# Sequence Replacements in a 68-Residue Minibinder for an SprT-like Domain-Containing Protein

The target is an SprT-like domain-containing protein from a marine sediment metagenome.

Target sequence: MARKPSDLDKRAAKGFQELANISDFFPVSCRFRRIVKPNARGFWLQGAEEFKKHFGYASNYFAGALEYIRLATGWSYPYRSLDVTILKGKRQTSSGAATVGLHGFKSGDIHLVWANGEFTWTVLHELVHLYKKGWEEDRVEQQALRLTLGV

Starting binder design: MKLNKDIKKMSIEELIEEIEEILEIAKKKLSKKRVKENEEIFEKLKKKKSKEKLRFLLRYIIKKVYKN

All structures and outcomes described here are computed, not measured, so each verdict is a prediction about binding.

## N38F

This design replaces Asn38, in helix 2 of the binder, with phenylalanine. The replacement is favored by the calculation, and N38F is carried forward. Asn38 makes only slight contact with target Gln142 and Leu145, whereas Phe38 lies firmly against Leu145. Elsewhere, binder Glu52 loses a hydrogen bond to the backbone of target Leu8. A likely reason for the gain is that a large nonpolar ring suits a leucine surface better than a small polar amide does.

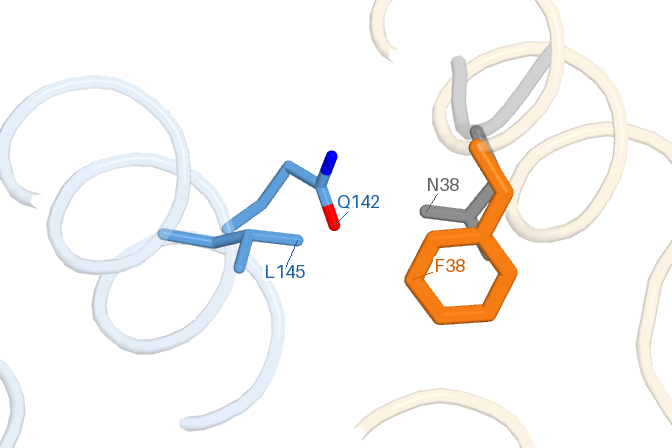
Close-up of N38F, with the old side chain in gray, the new one in orange and target residues Gln142 and Leu145 in blue. Only one of the repeated predictions is pictured each time, with dashes for its possible hydrogen bonds; a bond that most other predictions lack is treated as absent in the text.

## E52K and K53R

Two neighbors in helix 3 change together: Glu52 becomes lysine and Lys53 becomes arginine. The pair is predicted to be strongly deleterious, so neither is kept. In the best design so far, Glu52 forms a salt bridge with target Arg11 and touches Asp7 and Leu8, while Lys53 packs against Leu149 and hydrogen-bonds to its backbone. The variant's placement on the target is too uncertain for new contacts to be read. One plausible factor is charge, since Lys52 would face Arg11 with the same sign, but the two effects cannot be separated.

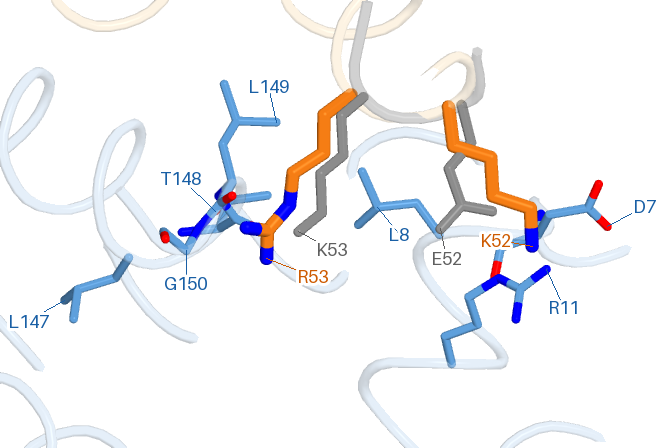
Close-up of E52K and K53R, laid onto the earlier design's pose, with target residues including Asp7, Leu8, Arg11 and Leu149.

## K53F and F56M

Here Lys53 becomes phenylalanine and Phe56, one turn further along helix 3, becomes methionine. Computed binding goes down sharply, and the best design so far stands. Before the change, Lys53 holds Leu149 through packing and a backbone hydrogen bond, and Phe56 fills a pocket lined by target Leu8, Glu118, Trp121, Leu145, Thr148 and Leu149. Afterward the model has no reliable position for the binder. Losing the aromatic ring from that pocket may contribute, though the design does not isolate it from K53F.

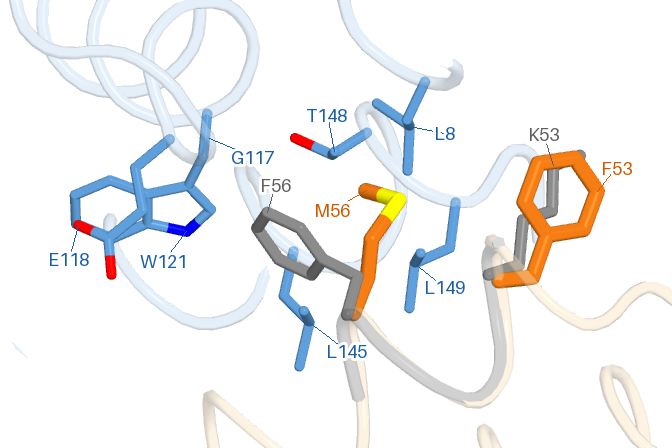
Close-up of K53F and F56M, laid onto the earlier design's pose, with target residues including Leu8, Trp121, Leu145 and Leu149.

## L45M

Leu45, in helix 2, is replaced by methionine. This single replacement is disfavored by the calculation and is dropped. Both side chains rest against target Leu149, so the listed contacts do not explain the drop. Methionine is similar in size and polarity but more flexible, which may make its packing less well defined.

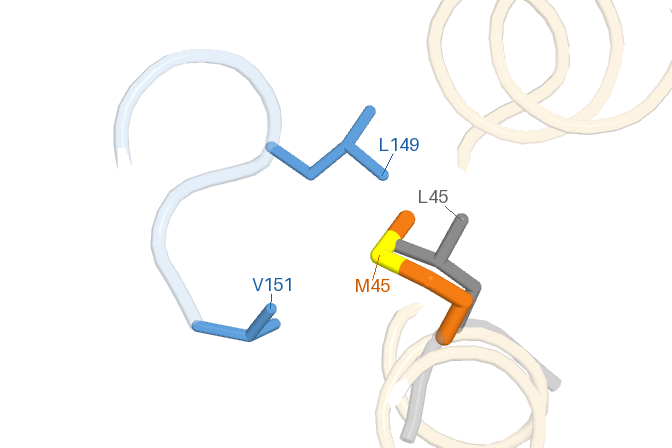
Close-up of L45M, with target residues Leu149 and Val151.

## K44Y

Lys44, also in helix 2, gives way to tyrosine. Predicted binding is reduced, and lysine stays. At first sight the exchange looks reasonable: Lys44 sits near target Arg146, a like charge, and Tyr44 removes that clash while still packing on Val151. Its neighbors fare less well. Leu45 loses its packing on Leu149, and Lys48 loses its hydrogen bond to the backbone of Gly150. The bulkier ring probably disturbs these surrounding contacts.

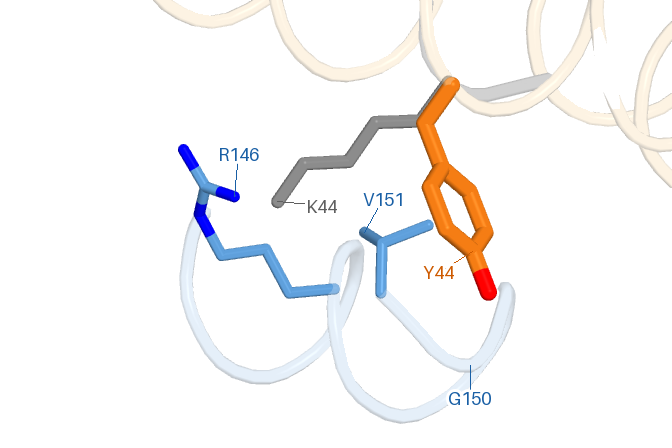
Close-up of K44Y, with target residues Arg146, Gly150 and Val151.

## L45Q, K53H and K64N

Three positions change in this design: Leu45 to glutamine in helix 2, and Lys53 to histidine and Lys64 to asparagine in helix 3. The combination is strongly disfavored, and none of it is carried forward. Gln45 still touches Leu149. His53 even gains neighbors, reaching target Leu8 and Arg11 and hydrogen-bonding to the backbones of Leu149 and Val151. Asn64, however, drops the salt bridge that Lys64 makes with Glu141, and binder Ile41 and Lys44 both lose their packing on Val151. Weaker nonpolar packing around Val151 may underlie the result, but no one replacement can be blamed.

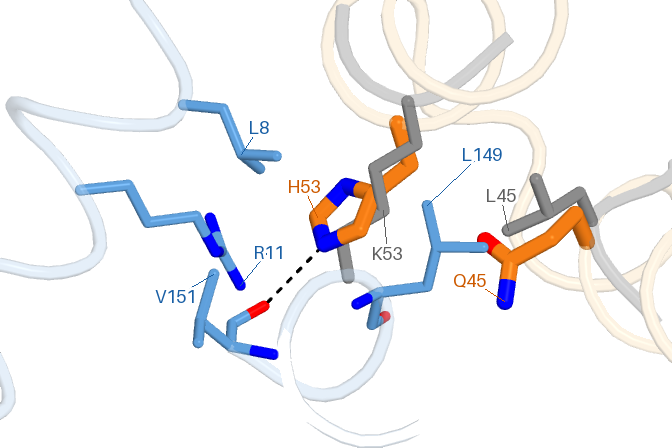
Close-up of L45Q and K53H, with target residues Leu8, Arg11, Leu149 and Val151.

## K63R

Lys63, toward the end of helix 3, becomes arginine. Predicted binding is unchanged, and the best design so far keeps its lysine. Either side chain forms a salt bridge with target Glu118, which fits the idea that the positive charge matters here more than the group carrying it.

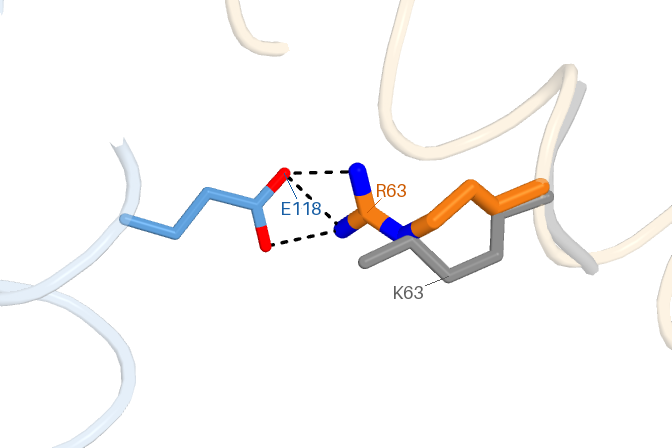
Close-up of K63R, with target residue Glu118.

## L57I and Y60L

In helix 3, Leu57 becomes isoleucine and Tyr60 becomes leucine. Together they are predicted to be strongly deleterious, and both are discarded. Leu57 packs on target Leu149, but Ile57 shifts to Leu145. Leu60 keeps the contacts of Tyr60 with Trp121 and Leu145, and binder Lys48 gains packing on Val151. The contact lists show too little damage to account for so large a loss. Poorer shape matching by the altered side chains is possible, but which of the two matters remains open.

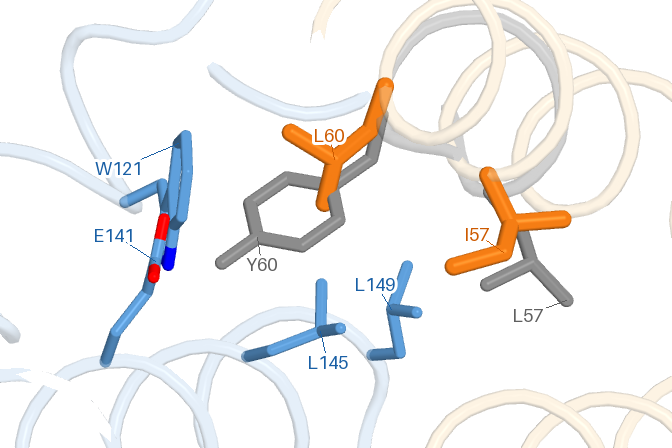
Close-up of L57I and Y60L, with target residues Trp121, Glu141, Leu145 and Leu149.

## I41V, K48L and K63A

This design shortens Ile41 to valine and turns Lys48 into leucine, both in helix 2, and cuts Lys63 in helix 3 back to alanine. Computed binding goes down, so the best design so far is retained. Val41 still packs on target Arg146 and Val151 but no longer reaches Leu145. Leu48 gives up the hydrogen bond to the backbone of Gly150 for a slight touch on Val151, and Ala63 has no partner in place of the salt bridge to Glu118. Each replacement removes something, and the drop probably reflects smaller or uncharged side chains losing contact, in shares that cannot be assigned.

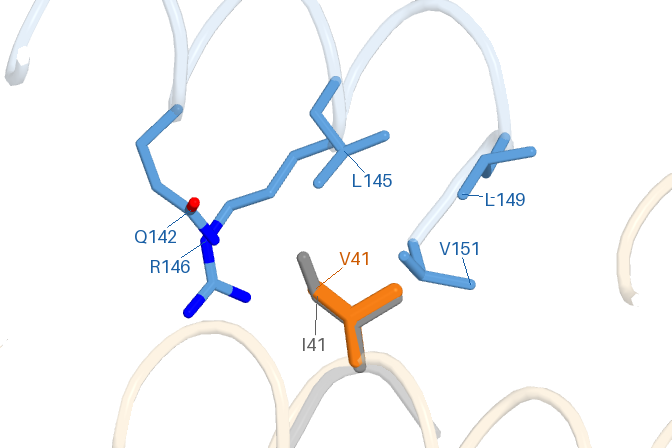
Close-up of I41V, with target residues including Leu145, Arg146 and Val151.

## R34I

Arg34, near the start of helix 2, is replaced by isoleucine. The change is predicted to be neutral and is not adopted. Arg34 forms a salt bridge with target Glu141, while Ile34 only grazes Asp138 and Gln142. Meanwhile, binder Lys64 picks up a salt bridge with Asp138. That new charge pairing may offset the lost one.

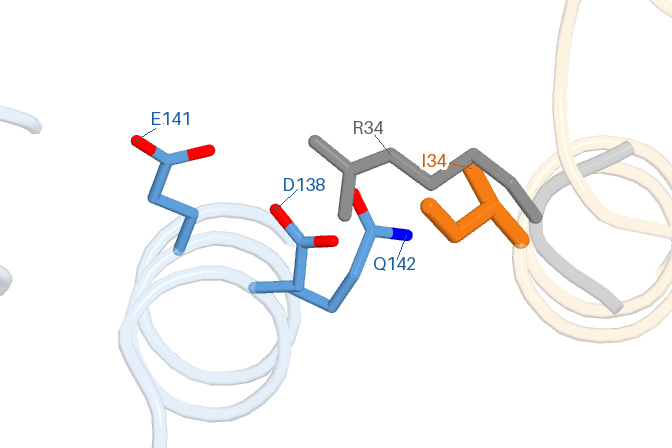
Close-up of R34I, with target residues Asp138, Glu141 and Gln142.

## E52Q and K53Q

Both Glu52 and Lys53, in helix 3, become glutamine. The calculation strongly disfavors the pair, and the original residues remain. Gln53 keeps the packing on Leu149 and the hydrogen bond to its backbone. Gln52 keeps only its packing on target Asp7, losing Leu8 and the salt bridge to Arg11. The loss of negative charge opposite Arg11 is the clearest difference, although K53Q may also contribute.

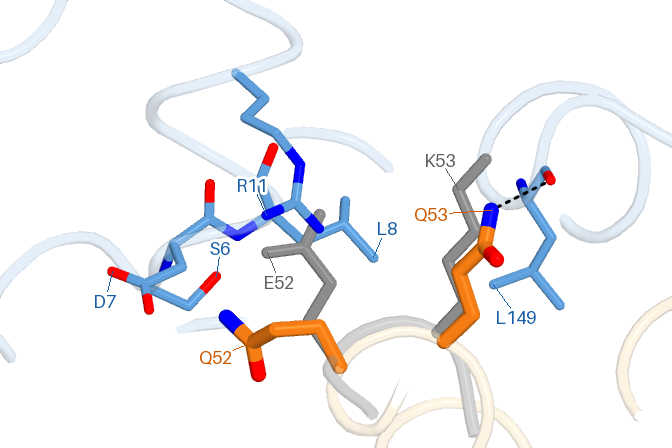
Close-up of E52Q and K53Q, with target residues including Asp7, Leu8, Arg11 and Leu149.

## E37D, K47S and S50D

Glu37 becomes aspartate and Lys47 becomes serine in helix 2, while Ser50, in the loop before helix 3, becomes aspartate. The trio is predicted to be beneficial, and all three replacements are carried forward. Asp37 keeps the packing on target Gln142 and adds a salt bridge with Arg146. Asp50 forms one with Arg11, where Ser50 had no steady contact. Position 47 touches nothing before or after. There is a cost, as Glu52 loses its own salt bridge with Arg11 and Lys53 now lies near that like charge. Added acidic groups facing target arginines are a reasonable explanation, with the credit shared.

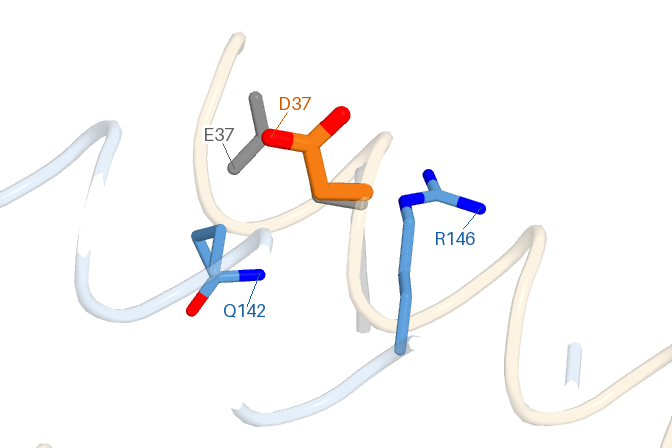
Close-up of E37D, with target residues Gln142 and Arg146.

## R34K

Arg34 is now exchanged for lysine. Predicted binding stays level, and arginine is kept. In the best design so far, Arg34 packs on target Asp138 and forms salt bridges with both Asp138 and Glu141; Lys34 retains only the salt bridge with Asp138. Since isoleucine was also neutral here, the interface apparently does not depend heavily on this position's charge.

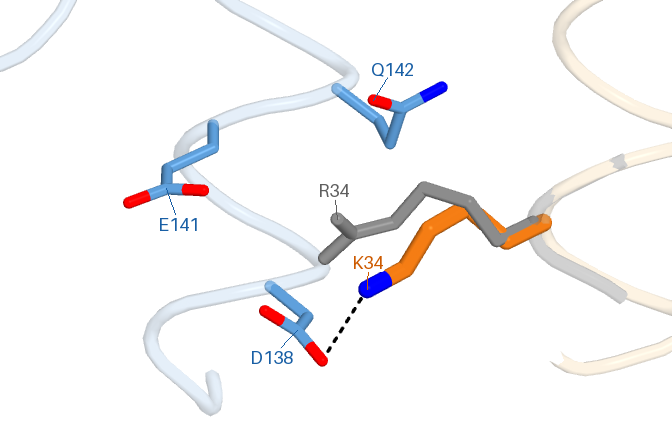
Close-up of R34K, with target residues Asp138, Glu141 and Gln142.

## F56N

Phe56, in helix 3, is replaced alone, by asparagine. Computed binding falls steeply, and phenylalanine stays. The ring packs among target Leu8, Trp121, Leu145, Thr148 and Leu149; with Asn56 the model cannot settle on a dependable arrangement. A small polar side chain is probably a poor substitute in such a largely nonpolar pocket, and here no other replacement shares the blame.

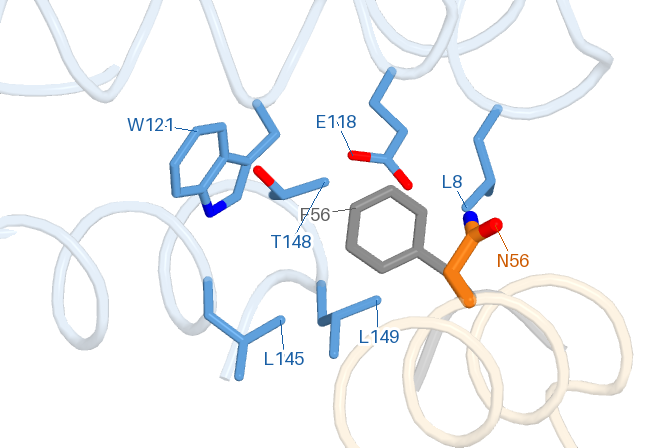
Close-up of F56N, laid onto the earlier design's pose, with target residues including Leu8, Trp121, Leu145 and Leu149.

## R34K, D37E and D50V

This design combines R34K with a return to glutamate at position 37 and a change of Asp50 to valine. It is disfavored by the calculation and set aside. Lys34 barely meets target Asp138, Glu37 packs on Gln142 without the salt bridge to Arg146, and Val50 has no steady contact. Glu52 does regain its salt bridge with Arg11, and Lys53 moves out of that residue's range. Because R34K alone is neutral, the loss more likely comes from removing the acidic contacts at 37, 50 or both.

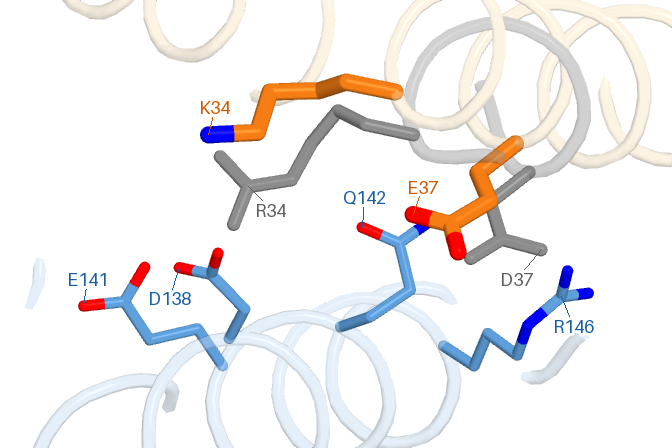
Close-up of R34K and D37E, with target residues Asp138, Glu141, Gln142 and Arg146.

## R55Q

Arg55, in helix 3, becomes glutamine. The replacement is predicted to be neutral and is not carried forward. Neither side chain has a steady contact with the target, which fits the flat result. Nearby, Glu52 gains a salt bridge with target Arg11 but loses its packing on Leu8.

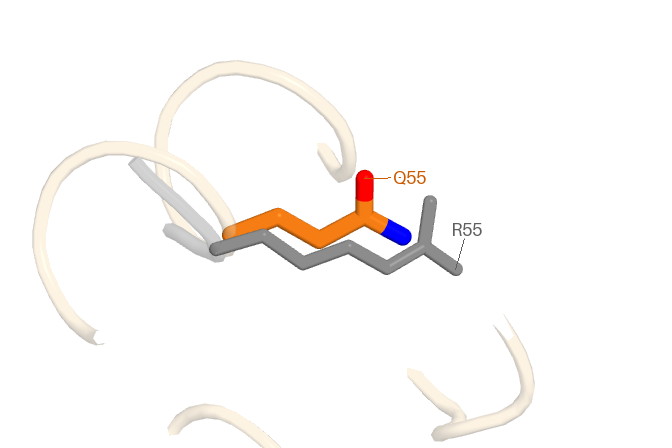
Close-up of R55Q, with no target residue close enough to be drawn.

## Y60N, K63R and K64P

Three residues late in helix 3 change: Tyr60 to asparagine, Lys63 to arginine and Lys64 to proline. Predicted binding is unchanged, and the best design so far stands. Asn60 keeps target Leu145 but loses Trp121, Arg63 preserves the salt bridge with Glu118, and Pro64 gives up the one with Glu141. Leu57 also loses its packing on Leu149, while Arg34 gains packing and a hydrogen bond with Gln142. That gain may balance the losses.

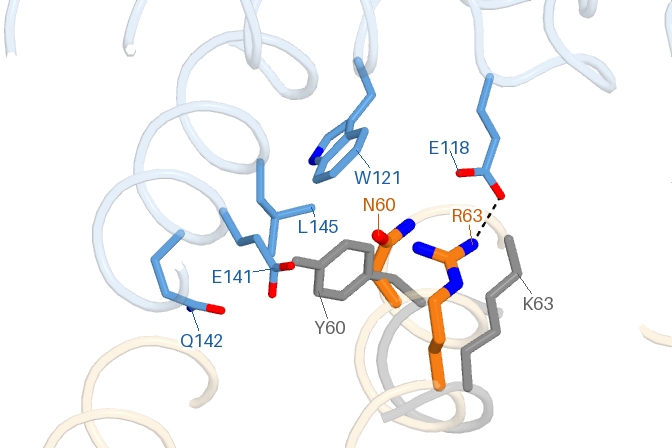
Close-up of Y60N and K63R, with target residues including Glu118, Trp121 and Leu145.

## K48W and Y60F

Lys48 in helix 2 becomes tryptophan, and Tyr60 in helix 3 becomes phenylalanine. The pair is favored by the calculation, and both replacements are kept. Lys48 only brushes target Gly150, whereas Trp48 packs on Gly150 and Val151. Phe60 holds the same neighbors as Tyr60, Trp121 and Leu145. Arg34 gains packing and a hydrogen bond with Gln142, while Leu57 loses its contact with Leu149. The broad nonpolar surface of Trp48 is a likely contributor, but Y60F is not tested separately.

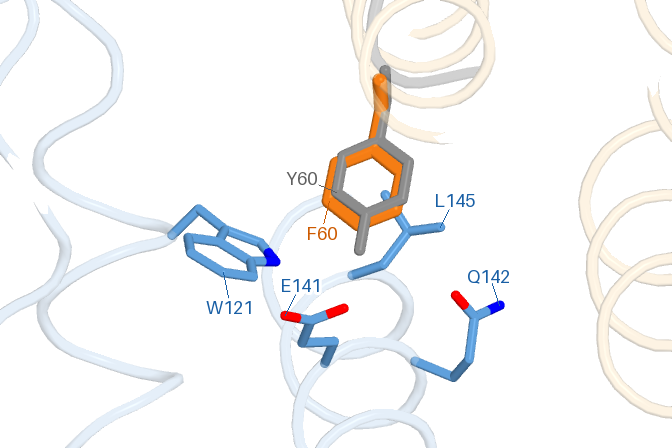
Close-up of Y60F, with target residues Trp121, Glu141, Gln142 and Leu145.

## The Overall Best Design

The last design is the best overall. It carries N38F, E37D, K47S, S50D, K48W and Y60F, and its predicted binding is far better than that of the starting design.

Final binder design: MKLNKDIKKMSIEELIEEIEEILEIAKKKLSKKRVKDFEEIFEKLKSWKDKEKLRFLLRFIIKKVYKN

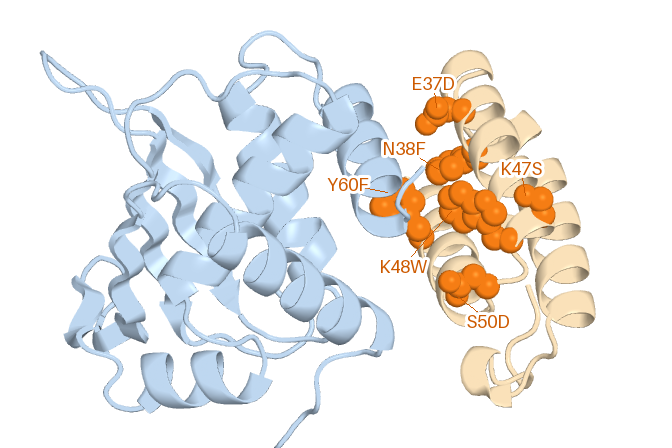
The whole final complex, with the target in pale blue, the binder in pale orange and the side chains that differ from the start as orange spheres.

## What This Target Wants from a Binder

The predictions favor a nonpolar core flanked by matched charges. Phe56 is the clearest anchor: its pocket, formed by target Leu8, Trp121, Leu145, Thr148 and Leu149, calls for a large aromatic ring, and asparagine alone is enough to cause a large predicted loss. Phe38 adds a second ring against Leu145. Position 45 favors leucine over methionine, and position 44 favors lysine over tyrosine. Near Gly150 and Val151, tryptophan at 48 looks promising, though it was tested only alongside Y60F.

Around this core, target Arg11 and Arg146 favor acidic partners. Asp37 and Asp50 appear useful as a set, and Glu52 is best left acidic, since both designs that neutralize or reverse it fare much worse, always with Lys53 changed too. Lys53 itself is best left alone: every design that replaces it loses heavily, but never as a single change. At position 63, a positive charge facing Glu118 is a sensible choice, with lysine and arginine equivalent.

Other positions offer freedom. Arg34 tolerates lysine or isoleucine, Arg55 tolerates glutamine, and the salt bridge from Lys64 seems dispensable. What the predictions advise against is putting polar groups into the Phe56 pocket, placing positive charge opposite the target's arginines, and trimming several contacting side chains at once.